The starting design was a 119-residue nanobody (VHH) modelled against a bacterial 2-amino-4-hydroxy-6-hydroxymethyldihydropteridine pyrophosphokinase, lying along one target helix and its neighbouring loops. All verdicts on binding were computed from predicted structures; nothing was measured.

Target: MSNPVYFGLGSNLGDREENLASAITALGTHPEIHDLVSASFYQTQPVGNPDQPDFINTVIRYEVDCDPVQLLDITQRTETMLGRPRDHQSDAPRTIDIDILVFDDLIISTAELKIPHPRMAARRFVLVPLAEIAPDLVVPGWNQTVTDLLRLCPDKSRVVKYHLMKNA

Starting design: EVQLLESGGGEVQPGGSLRLSCAASGFTPIVFVQSWYRQAPGKQREWVSHITRSGKINYAESVKGRFTISRDNAKNTLYLQMSSLRAEDTAVYYCARLIFENGGLRFVWGQGTLVTVKP

Numbering is sequential along each chain. The binder's F32, V33, L98 and F107 covered the target helix around A21, I24 and T25, while T52 and S54 in CDR2 hydrogen-bonded to target E18. In CDR3, F100 met target L164, and L105 met target S38 and F41. The framework contributed too, with Y37 and W109 against target T29 and W47 against target M81. Each trial was compared with its parent, the best design up to that point.

## Trial 1: position 53

R53→Y in CDR2 was predicted to bind more weakly. Arginine had only grazed target E18, whereas tyrosine lay against target E17 and E18 and hydrogen-bonded to E17. The added contacts did not explain the result, though removing a positive charge beside two glutamates may have mattered.

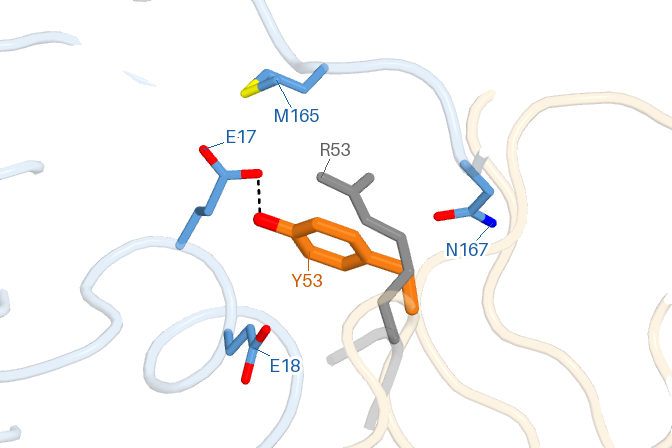
R53→Y near target E17, E18, M165 and N167, with the old side chain gray, the new one orange and target residues blue. These views use one predicted model apiece and draw its polar contacts as dashes; the description keeps to bonds found in a majority of the models.

## Trial 2: position 52

T52→V in CDR2 was predicted to be tolerated, and the parent stayed. Valine, similar in shape but without a hydroxyl, kept contact with target E18 and gave up the hydrogen bond, which seemed dispensable in this parent.

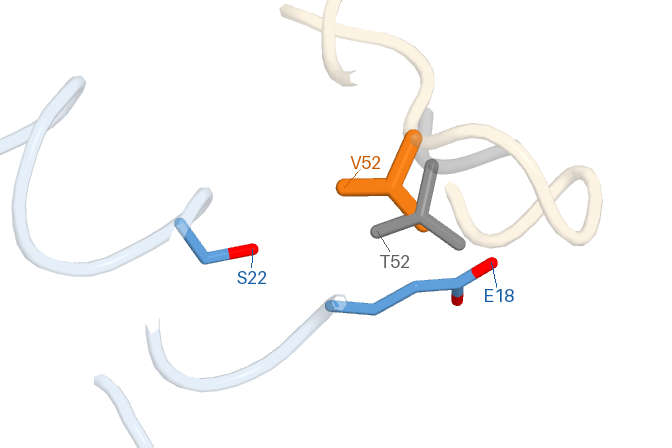
T52→V beside target E18 and S22.

## Trial 3: position 106

R106→L in CDR3 left the modelled interface about as good as before and was not kept. Either side chain merely brushed target L36. Binder R53 gained a hydrogen bond to the target M165 backbone, without evident benefit.

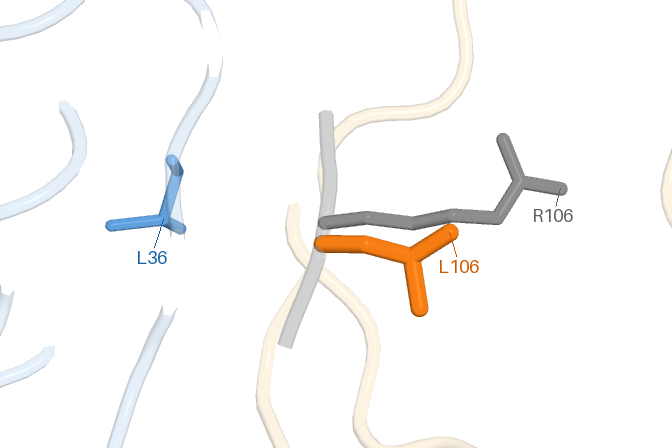
R106→L beside target L36.

## Trial 4: positions 35, 56, 100 and 105

S35→F + K56→R + F100→D + L105→N was predicted to be severely damaging. Binder S35 and K56 had made only marginal contact, but F100 and L105 had covered the hydrophobic target L164 and F41. Polar replacements may have suited that surface poorly, although the variant could not be placed reliably and no single mutation could be blamed.

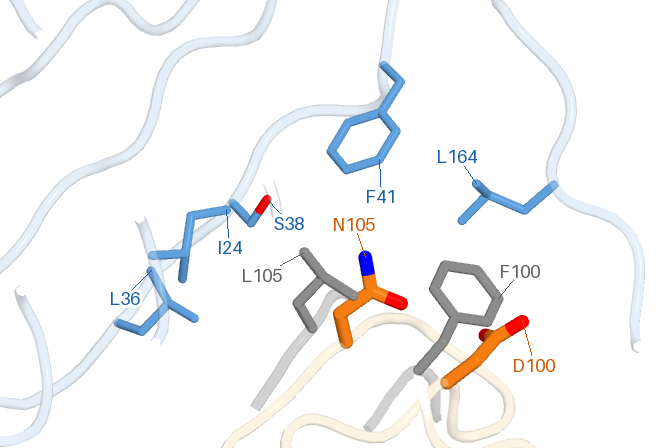
L105→N and F100→D, laid onto the parent's pose, near target S38, F41 and L164.

## Trial 5: positions 50, 53, 54 and 98

With H50→I + R53→S + S54→R + L98→N, the modelled interface deteriorated. Binder position 50 remained in light contact, S53 gained a hydrogen bond to target E18, and R54 kept the backbone bond to it but lost serine's side-chain bond. N98 traded leucine's packing against target A21 and I24 for hydrogen bonds to target T25 and the A21 backbone. Such bonds may not repay the cost of burying an amide, but that mutation was not tested alone.

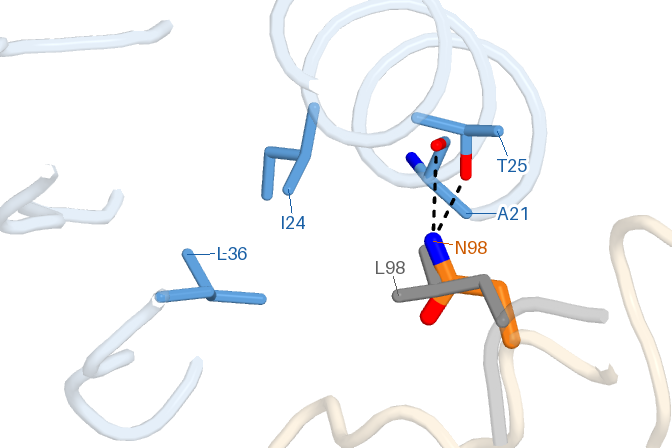
L98→N among target A21, I24, T25 and L36.

## Trial 6: position 107

F107→L in CDR3 made little difference to predicted binding and was not adopted. Leucine still reached target T25 and G28 but lost the ring's contacts with target I24, L36 and Y62. A new contact between binder I30 and target M165 may have compensated.

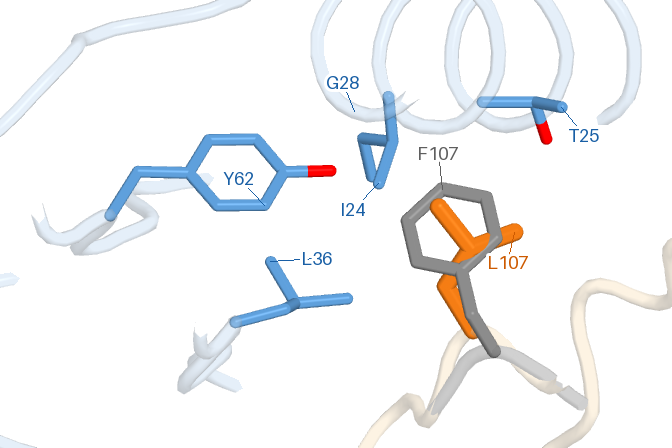
F107→L among target I24, T25, G28, L36 and Y62.

## Trial 7: position 58

N58→Y in CDR2 was predicted to bind more tightly and became the parent. Asparagine had made no consistent contact, while tyrosine just reached target L82. A ring would suit that hydrophobic neighbour, though so light a touch explained the gain only in part.

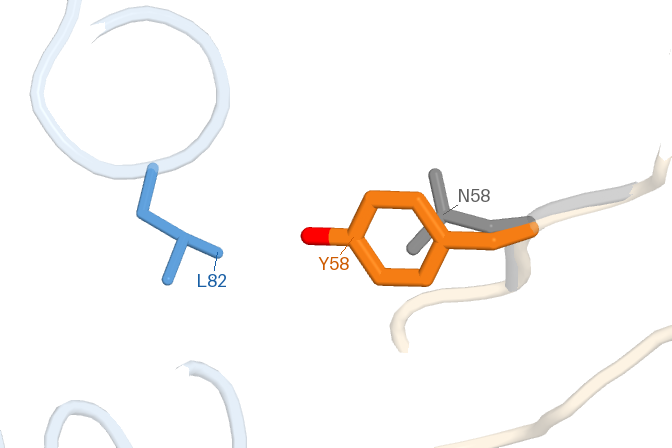
N58→Y beside target L82, with the earlier binder laid onto the variant's pose.

## Trial 8: position 32

The modelled interface deteriorated sharply after F32→V in CDR1. Phenylalanine had spanned target E17, A21 and L164, whereas valine reached only A21. The short, branched side chain probably left this space underfilled. New contacts from binder H50 to target S22 and binder L105 to target S38 did not make up the loss.

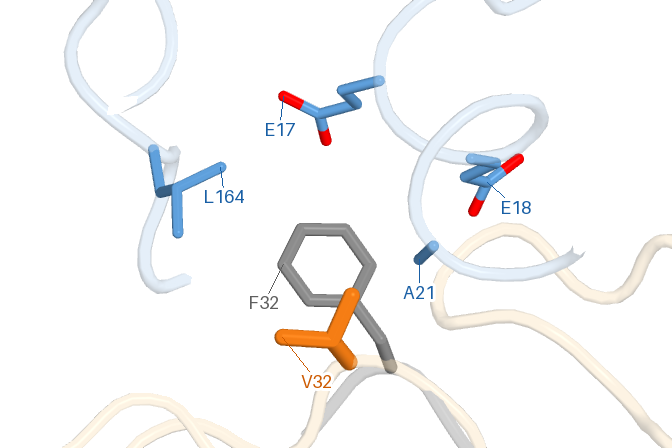
F32→V among target E17, E18, A21 and L164.

## Trial 9: positions 53, 98, 103 and 105

R53→H + L98→W + G103→N + L105→W was predicted to be highly damaging. In the parent, R53 formed a salt bridge with target E17, G103 hydrogen-bonded through its backbone to target S40, and the leucines rested on target A21, I24 and F41. The tryptophans may have crowded these sites, but with no dependable model of the complex, the cause remained open.

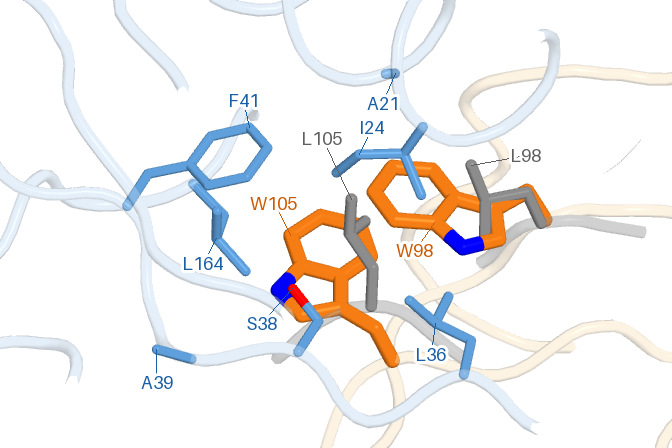
L98→W and L105→W near target A21, I24, S38 and F41.

## Trial 10: position 52

T52→V, now in the parent carrying Y58, was predicted to weaken binding. As in trial 2, valine touched target E18 without hydrogen-bonding to it. The contacts did not show why the same loss mattered this time; tolerance in one parent did not transfer to another.

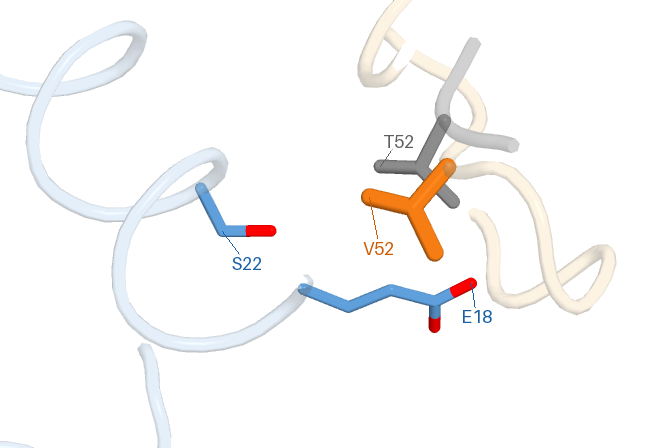
T52→V with target E18 and S22.

## Trial 11: position 32

F32→M improved the modelled interface and was carried forward. Methionine held target E17 and A21, though not L164. Binder F100 gained contact with target F41, G103 a backbone hydrogen bond to the same residue, and L105 contact with target A21, while R53 lost its salt bridge. A long, flexible side chain may have filled the space that valine could not, while letting CDR3 settle better than phenylalanine did.

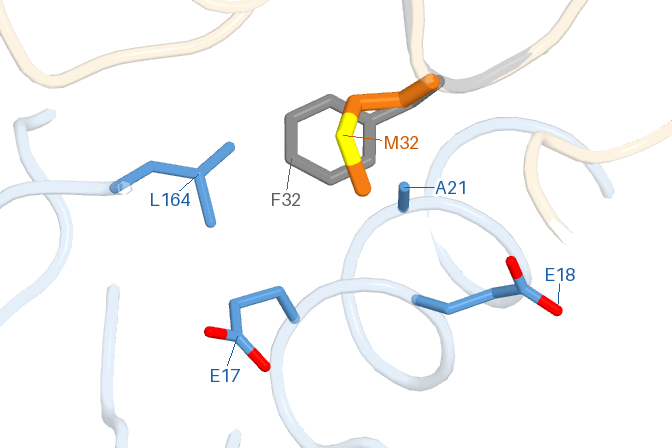
F32→M among target E17, E18, A21 and L164.

## Trial 12: positions 30, 53, 99 and 100

I30→R + R53→Y + I99→V + F100→L was predicted to be advantageous, and the whole set entered the parent. Contacts converged on target M165. Where I30 had touched target L164 and K166, R30 lay against M165 and hydrogen-bonded to its backbone. L100 covered target L164 and M165 instead of F41 and L164, and binder M32 reached the same pair. Y53 replaced arginine's glancing contacts with hydrogen bonds to target E17 and E18 and packing that extended to M165 and A168. Binder position 99 stayed out of contact, and G103 lost its bond to target F41.

Since R53→Y alone had been unfavourable in trial 1, its value probably depended on the surrounding residues. This trial could not divide the credit.

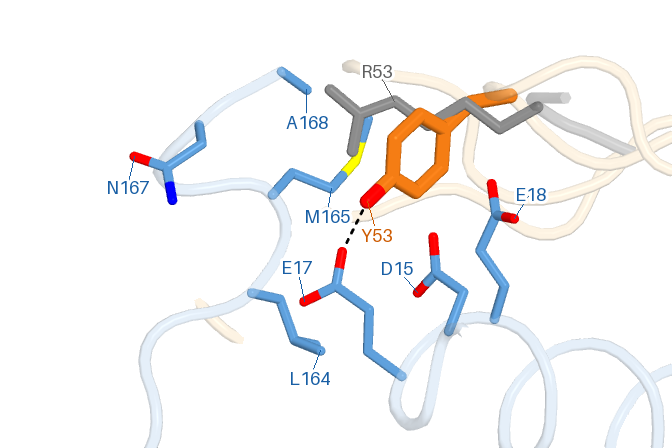
R53→Y near target E17, E18, M165 and A168.

## Trial 13: positions 29, 33, 53 and 104

P29→Y + V33→I + Y53→K + G104→A was predicted to bind far more weakly. Binder position 29 stayed clear of the target, I33 kept valine's contacts, and A104 only skimmed target S38 to S40. K53 formed a salt bridge with target D15 but gave up all of tyrosine's contacts. Binder R30 also lost target M165, and M32 lost target L164. Loosening of this patch was a plausible cause, though no mutation was isolated.

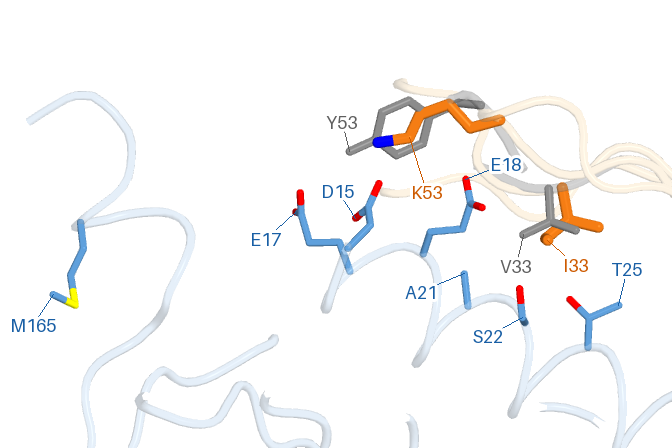
Y53→K and V33→I near target D15, E17, E18, A21 and T25.

## Trial 14: position 100

On the reversion L100→F, the modelled interface deteriorated greatly. Phenylalanine kept target L164 but lost M165. Binder R30 also came away from target M165, and M32 from target E17. This single change showed that leucine mattered in this parent, perhaps because the larger ring disturbed the fit of its neighbours.

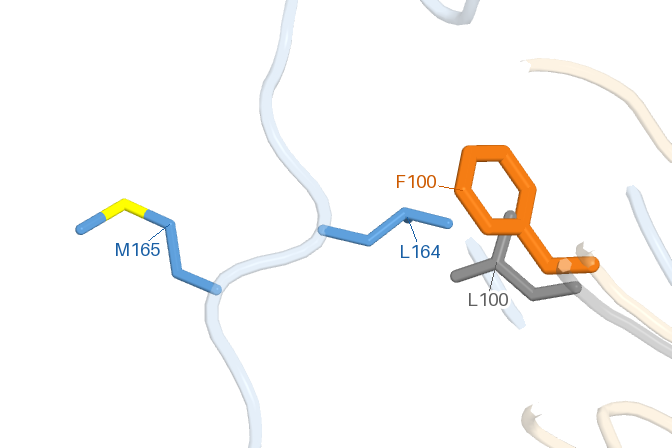
L100→F beside target L164 and M165.

## Trial 15: positions 30, 53, 58 and 98

R30→I + Y53→F + Y58→W + L98→F gave much weaker predicted binding. I30 and F53 still touched target M165, but the hydrogen bonds to its backbone and to target E17 and E18 were gone. W58 reached target P85 as well as L82, and F98 matched leucine's contacts. Framework R45 lost hydrogen bonds to the target backbone at G28, H30 and I33. The missing polar contacts offered a likely explanation for the set as a whole.

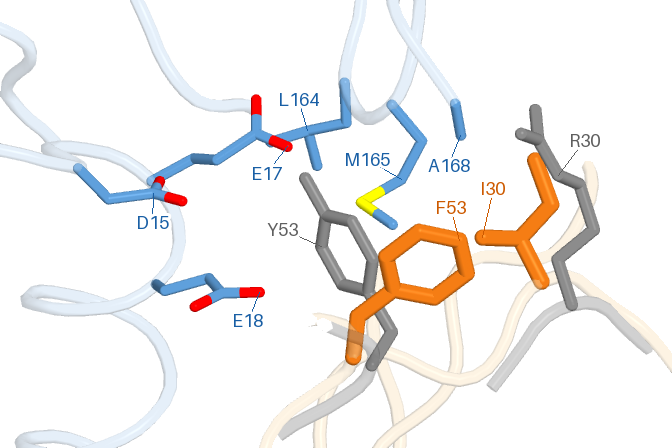
Y53→F and R30→I near target E17, E18, M165 and A168.

## Trial 16: position 59

Y59→F in CDR2 was predicted to be neutral and was not retained. Neither ring made consistent contact, so the hydroxyl presumably had little part in the interface.

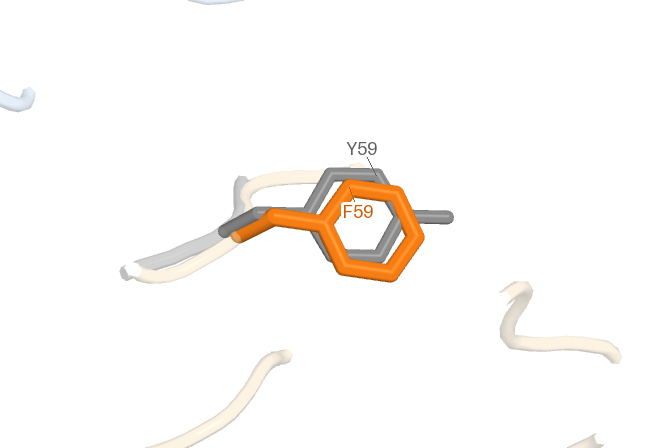
Y59→F, with no target residue close enough to draw.

## The best design and what the predictions favor

The design from trial 12 was the best overall, with a confidently modelled interface and much tighter predicted binding than the start. It carried I30→R + F32→M + R53→Y + N58→Y + I99→V + F100→L.

Final design: EVQLLESGGGEVQPGGSLRLSCAASGFTPRVMVQSWYRQAPGKQREWVSHITYSGKIYYAESVKGRFTISRDNAKNTLYLQMSSLRAEDTAVYYCARLVLENGGLRFVWGQGTLVTVKP

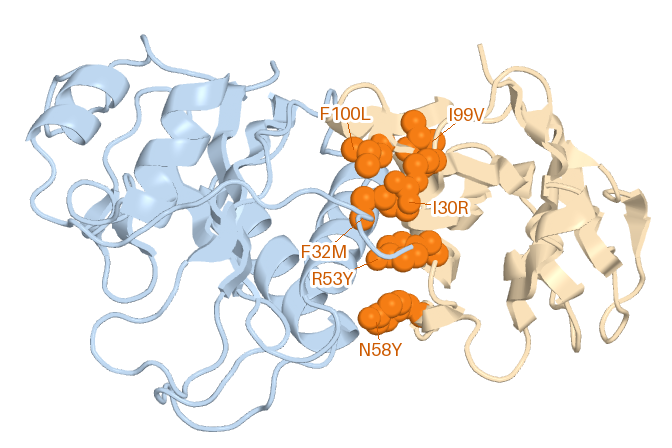
The final complex, with the target pale blue, the binder pale orange and side chains that differ from the start as orange spheres.

The predictions favor hydrophobic cover over target A21, I24 and T25, supplied by binder V33, L98 and F107, with leucine tolerated at 107. Binder position 32 needs reach: methionine did best, phenylalanine next and valine poorly. At target L164 and M165, the favored arrangement is binder L100 together with M32, R30 and Y53, although the last two were supported only in combinations.

Target E17 and E18 are best met by hydrogen-bond donors, here binder T52, Y53 and S54. Around the edges, the models favor binder Y58 against target L82 and L105 against target F41, with framework R45 bonding to the target backbone around G28 to I33.

The predictions argue against shortening binder position 32, restoring phenylalanine at 100 or removing the hydroxyl at 52. Less certainly, because these mutations came in sets, they also discourage polar or bulky aromatic replacements at 98 and 105, aspartate at 100, and lysine or phenylalanine in place of Y53.